# Editing a nanobody against a Flavobacteriaceae AIG2-like protein

The target is a gamma-glutamylcyclotransferase AIG2-like domain-containing protein from Flavobacteriaceae.

Target sequence: MPTASNYLFVYGTLMQDFKNEMSQFLASHSQFIAHGYFTGKLYEVDGFPGAIPSDDEHEKVYGSVFKLHDINKVFEVLDAYEGIDKTSSEPDLYNRVLVDVSLDNKESLSCWVYIYNFPVDTLKRIPSGNYKSSI

Starting nanobody, numbered sequentially along the chain: QVQLVESGGGMVQPGGSLRLSCAASGFTFSHHYMSWVRRAPGKGPEWVSVINHKSTFISYADSVEGRFTISRDNAKNTLYLQMNSLKPEDTALYYCARGESRFGIEGLSYWGQGTQVTVSS

Modelled complex:
Amino acid sequence: MPTASNYLFVYGTLMQDFKNEMSQFLASHSQFIAHGYFTGKLYEVDGFPGAIPSDDEHEKVYGSVFKLHDINKVFEVLDAYEGIDKTSSEPDLYNRVLVDVSLDNKESLSCWVYIYNFPVDTLKRIPSGNYKSSI
Amino acid sequence: QVQLVESGGGMVQPGGSLRLSCAASGFTFSHHYMSWVRRAPGKGPEWVSVINHKSTFISYADSVEGRFTISRDNAKNTLYLQMNSLKPEDTALYYCARGESRFGIEGLSYWGQGTQVTVSS
């Protein structure tokens, strides 16, 4: 499938609050657009977040939207960081999918998001939908 | 029951090497990030290294980078830490833990009992 969006929504360790190598890589290859949310549920996954889509419009996952420069290069790096390995038959930790993101200005934007791919039934829910560093 | 059992600690002189192992059971090892965390005398816990489930992402604390190597064998449910060029500052109780440790240890869901590493002349 061809790329349908130049936007990435991040809700975890790629957010600028974390100030790590990958969040710095993202910042240098993108432009921050806005804060927003998508309809989903957020969980604690042993020291990092995992989100899944939801049909309940009251459930929100908050984060940041970036417009990517050189989208193919950026996703090559970010997919490896997120544990997506197309050369392995083992399931990926995340799948990168398109979702509709509601921006702070009430506009909707189709964004790529890393959606958690393993069962969540034993994970701690983060009801606020906001992931924060515990530093 | 989730179990993480560390081994391979001991006493060594500065400049020496040790290899730590962590045997994992009671969960799907290949689905989880794994970390090494250490606790030196008089200090709180400090992350040492993290590896994702497919070994496509590996990170080290600045204090150990270039000297320590994390690895995993998902077929054997085992996590490893090769420690070279050991310094007295590396003296600590080393824990194997399930999860990502770089952004805080509160999200780590299970810990081993630890294995003692002592570096002294």

Every statement about binding comes from a computed assessment of a modelled interface, so neither structures nor outcomes are measured.

Variant 1. H53D/F103N edits the starting design, the first parent. In CDR2, H53 rests against target L93. In CDR3, F103 touches target T13, F18 and N20 and makes a backbone hydrogen bond with S134. Predicted binding is weaker, and the parent stays. The variant cannot be placed reliably on the target, and the cost cannot be assigned to either edit.

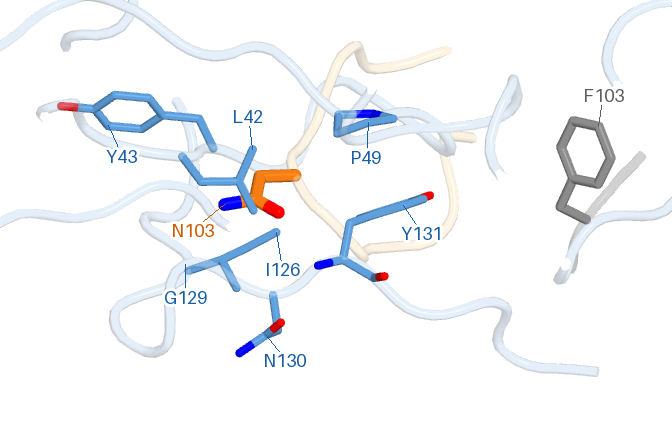
F103N, with the variant laid onto the parent's pose, showing the old side chain in gray, the new one in orange and target residues including L42, Y43, P49 and Y131 in blue. The close-ups each come from a single predicted structure, whose polar contacts are dashed; the text follows the consensus of the predictions, so the two can differ.

Variant 2. H53F/R98Y replaces the histidine on target L93 and the CDR3 arginine that forms a salt bridge with target D46. This variant scores below the parent and is dropped. Its pose is uncertain, but tyrosine has no positive charge to offer D46, which may contribute.

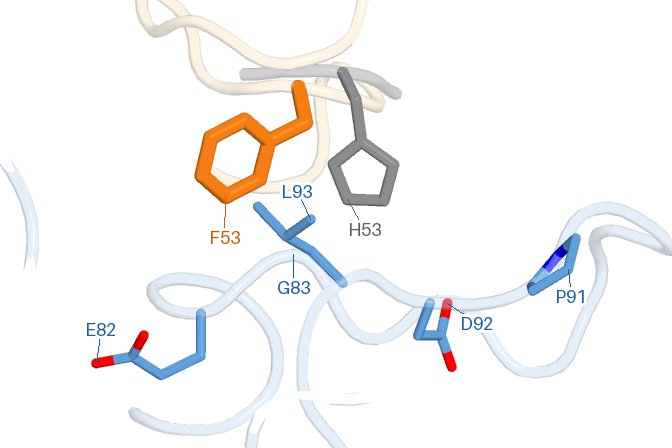
H53F beside target E82, G83, P91, D92 and L93.

Variant 3. H31V/F57V changes H31 in CDR1, which lies against target F118, and F57 in CDR2, which lies against target Y81. Predicted affinity is lower, so neither edit is kept. No dependable pose emerges. Valine may be too short to replace one or both of these contacts between rings.

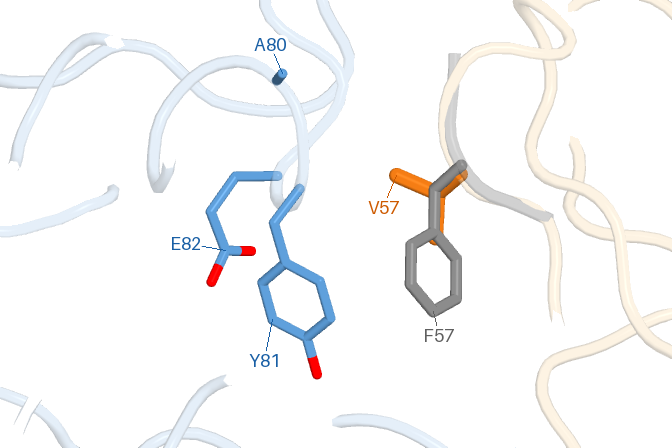
F57V, laid onto the parent's pose, near target A80, Y81 and E82.

Variant 4. G104L adds a side chain to a CDR3 glycine that only grazes target S134. Predicted binding is about the same, and the parent is retained. The pose shifts and the leucine brushes target F18, apparently too lightly to matter.

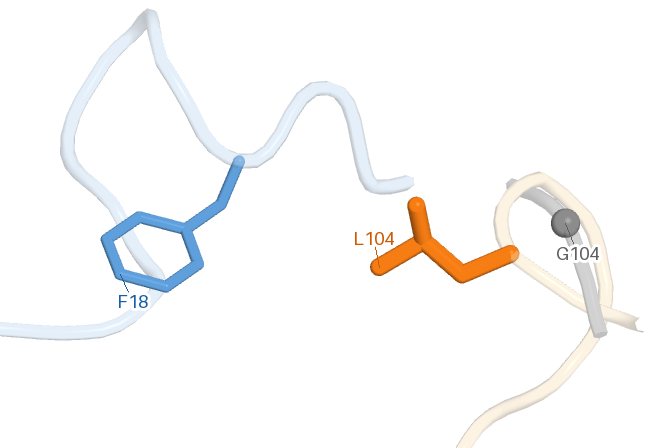
G104L near target F18, with the parent laid onto the new pose.

Variant 5. E100W/R102V alters CDR3. E100 shares a backbone-to-backbone hydrogen bond with target D46 and sits against G47 and F48, while R102 just reaches target Y81. The pair scores below the parent and is set aside. There is no trustworthy pose to explain why, though tryptophan may be too bulky for the glutamate's place.

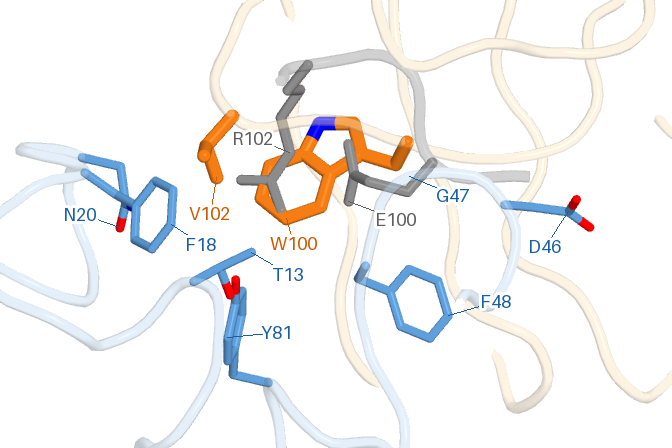
E100W/R102V among target T13, F18, N20, D46, G47, F48 and Y81.

Variant 6. R102G/F103N removes the arginine that skims target Y81 and the ring that contacts target T13, F18 and N20. Predicted binding is stronger, and this becomes the parent. G102 lightly touches target K19 and N20, and N103 grazes K19. Such faint contacts do not explain the gain, but shedding two large side chains may let CDR3 settle differently. F103N also appears in the lower-scoring variant 1, a reminder that a pair's outcome is no verdict on each edit.

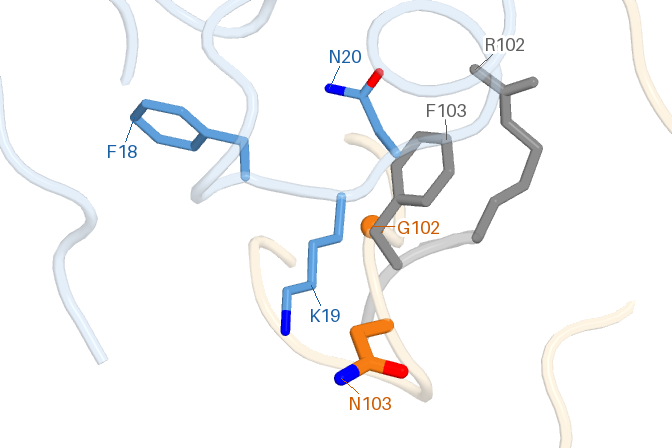
R102G/F103N near target F18, K19 and N20, with the earlier binder laid onto the new pose.

Variant 7. S101P changes a CDR3 serine in marginal contact with target N20. Predicted affinity is higher, and the edit is carried forward. Proline touches N20 just as lightly, so the contacts offer no reason. Its ring restricts the backbone and may hold the loop in a useful shape.

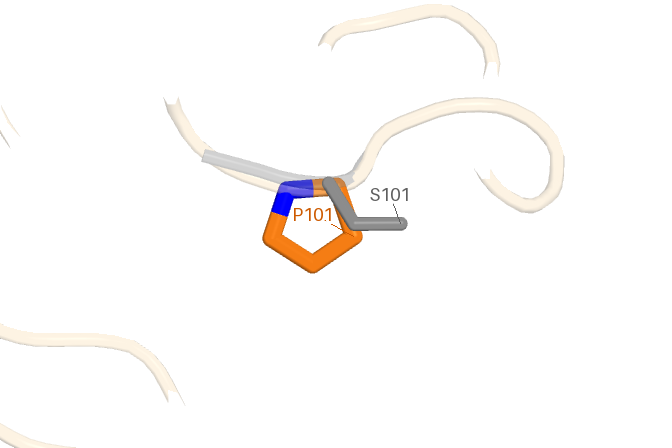
S101P, with no target residue close enough to be drawn.

Variant 8. S59N replaces a CDR2 serine that hydrogen-bonds to target E21. The variant scores below the parent, so serine stays. Asparagine still bonds to E21, but binder F57 loses its packing against that same residue. The larger side chain probably keeps its own bond at a neighbour's expense.

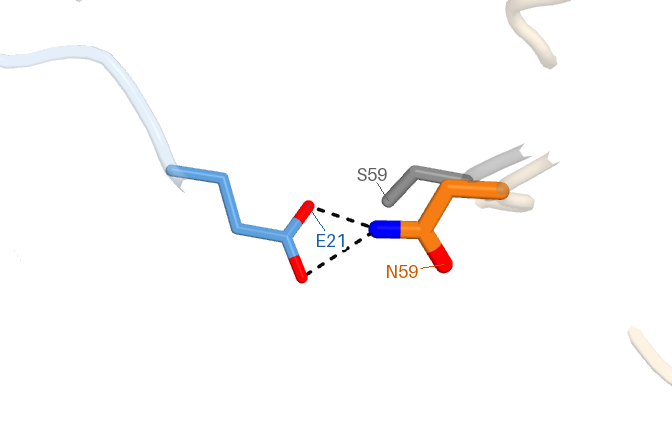
S59N beside target E21.

Variant 9. S59G/E100R edits the serine bonded to target E21 along with E100, which in the current parent packs against and hydrogen-bonds to target N20 and Y81. Predicted binding is far weaker, and both edits are discarded. The pose is unreliable, but chemistry suggests two possible costs: glycine has no hydroxyl for E21, and arginine turns a hydrogen-bond acceptor into a longer donor of opposite charge.

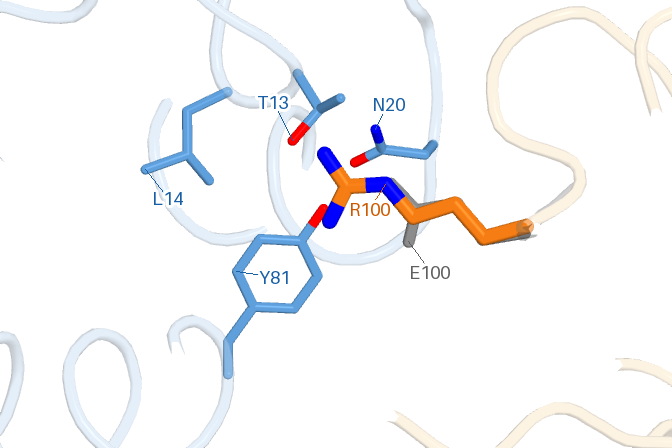
E100R, laid onto the parent's pose, near target T13, L14, N20 and Y81.

Variant 10. T56E/F57I changes adjacent CDR2 residues. T56 rests on target A80 and bonds to its backbone, and F57 contacts target E21, M22 and Y81. Predicted affinity is much lower, leaving the parent in place. The variant has no credible pose. Glutamate may be unwelcome near acidic target residues such as D85, and isoleucine may cover less surface than a flat ring.

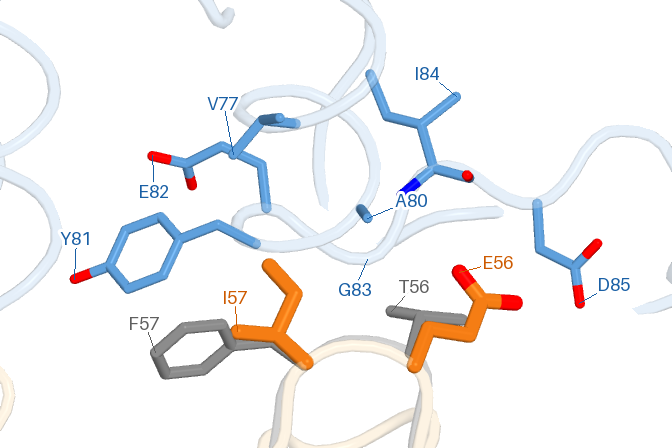
T56E/F57I, laid onto the parent's pose, near target V77 and A80 through D85.

Variant 11. Y33F/F57W exchanges two aromatic residues. In CDR1, Y33 leans on target Y81 and hydrogen-bonds to its backbone, while F57 lies against target E21, M22 and Y81. The variant scores far above the parent and replaces it. F33 keeps the packing without the bond, and W57 meets the same residues as before. Elsewhere, binder H53 gains a bond to the backbone of target E82, and binder E100 loses its bond to target N20. The broader indole may fill its site better, or removing the hydroxyl may ease the fit around Y81, but neither edit is tested alone.

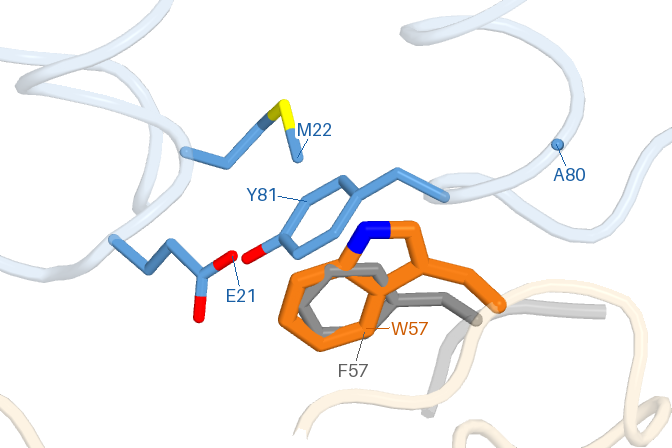
F57W among target E21, M22, A80 and Y81.

Variant 12. W57M/S59N replaces the tryptophan spanning target E21, M22 and Y81 and the serine bonded to E21. Predicted binding is much weaker, so the parent stands. N59 keeps the bond, but M57 reaches only Y81. CDR3 loosens too: R98 loses its bond to the backbone of target D46, E100 its packing on target N20, and N103 its backbone bond with target K19. S59N carries a cost alone in variant 8, and losing the broad ring probably adds to it.

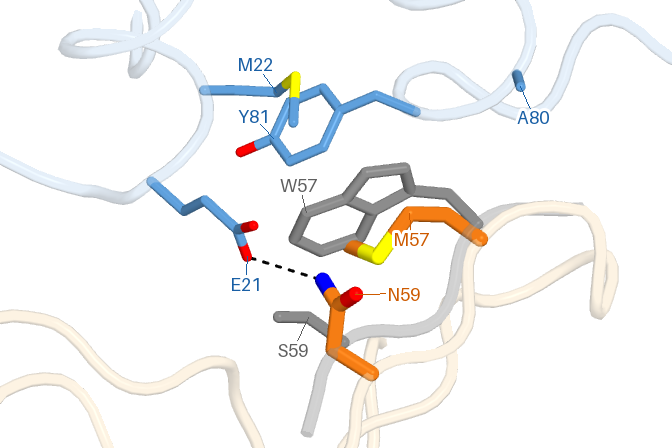
W57M/S59N with target E21, M22, A80 and Y81.

Variant 13. R98M changes the arginine that holds target D46 through a salt bridge and a hydrogen bond to its backbone. Predicted affinity is lower, and arginine is retained. Methionine finds no lasting contact. Binder H32 picks up a bond to the D46 backbone, which apparently cannot make up for the missing charge pair.

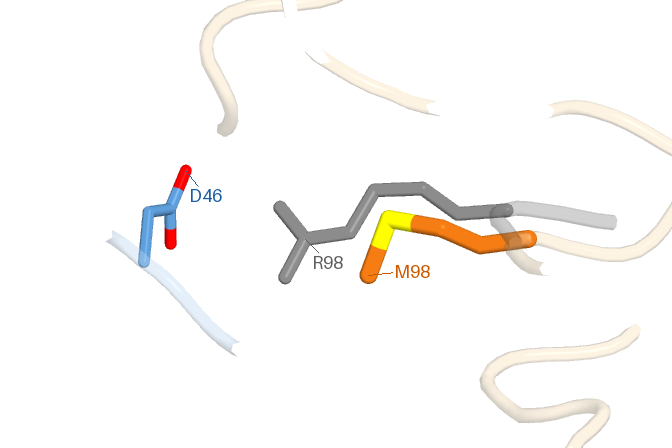
R98M beside target D46.

Variant 14. K54F replaces a CDR2 lysine that lies along target G83 and forms a salt bridge with D92. It scores far below the parent and is not kept. The phenylalanine settles on target L93 and binder T56 gains contact with G83. However, binder H31 loses target L93 and F118, and binder H32 loses target F48. Besides giving up the salt bridge, the ring seems to displace CDR1 from its hydrophobic patch.

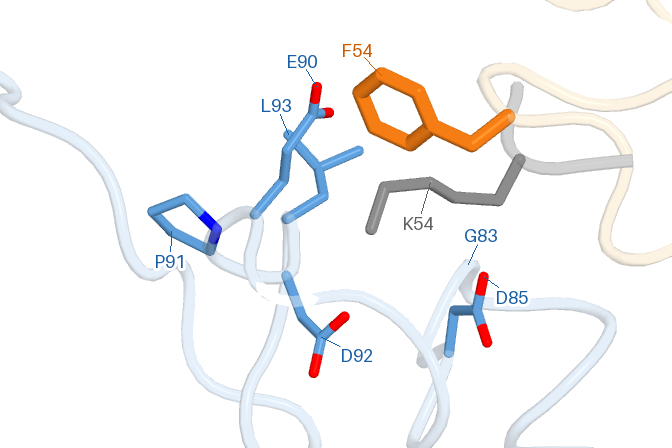
K54F among target G83, D85, E90, P91, D92 and L93.

Variant 15. E100G removes a side chain that touches target N20 and Y81 and hydrogen-bonds to Y81. The parent is kept, as predicted binding is far weaker. Glycine makes no stable contact. Binder P101 now meets target T13, but binder H32 leaves target F48, and binder H53 and R98 lose their bonds to the target backbone. With losses in all three loops, the glutamate likely helps seat the whole nanobody.

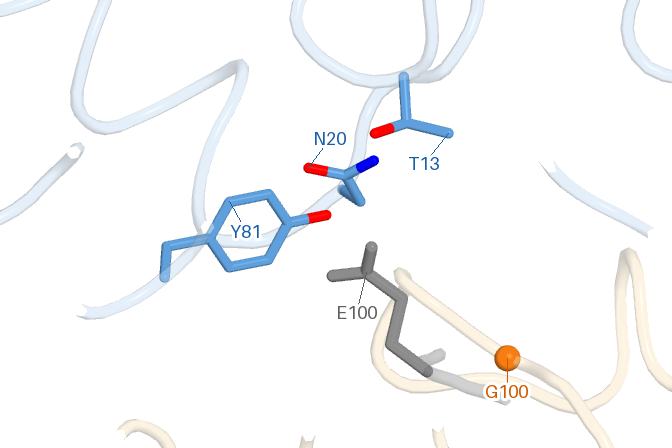
E100G near target T13, N20 and Y81.

Variant 16. T56W/R98Y changes the threonine that touches target A80 and D85 and bonds to the A80 backbone, together with the arginine paired with target D46. Predicted affinity is far lower, and the edits are dropped. No pose can be assigned with confidence. Variant 13 suggests that losing the arginine is part of the cost, and tryptophan may also crowd the target backbone.

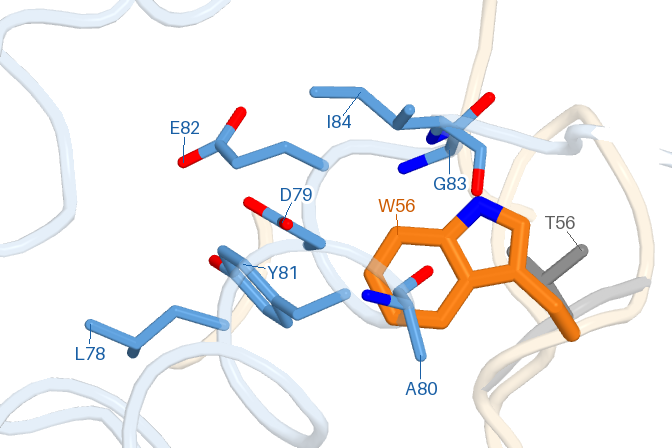
T56W, laid onto the parent's pose, near target L78 through I84.

The best design is variant 11, which carries Y33F/F57W/S101P/R102G/F103N. Its predicted binding is far stronger than that of the start, and its interface is modelled with confidence.

Final sequence: QVQLVESGGGMVQPGGSLRLSCAASGFTFSHHFMSWVRRAPGKGPEWVSVINHKSTWISYADSVEGRFTISRDNAKNTLYLQMNSLKPEDTALYYCARGEPGNGIEGLSYWGQGTQVTVSS

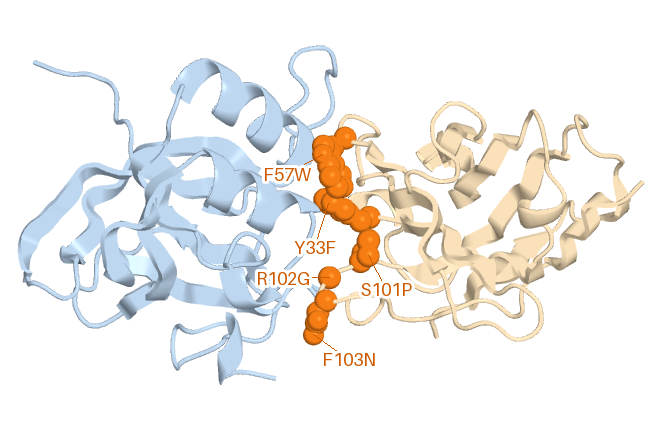
The whole final complex, with the target pale blue, the binder pale orange and side chains that differ from the start as orange spheres.

Against this target, the predictions favor aromatic packing around target Y81, supplied by binder F33 and W57, with the tryptophan also covering target E21 and M22. They favor glutamate at binder position 100 to bond with Y81, and positive side chains at 54 and 98 to pair with target D92 and D46. Compact polar residues suit the other CDR2 contacts: N52, H53 and T56 bond to the target backbone from A80 to E82, and S59 bonds to target E21. In CDR1, H31 and H32 cover target L93, F118 and F48. At binder positions 101 to 103, proline, glycine and asparagine are preferred, perhaps more for loop shape than for contact.

The predictions disfavor removing the charge at binder position 54 or 98, stripping the side chain from 100, and enlarging S59 to asparagine. On the less direct evidence of paired edits, they also argue against non-aromatic residues at 57 and bulky or acidic ones at 56.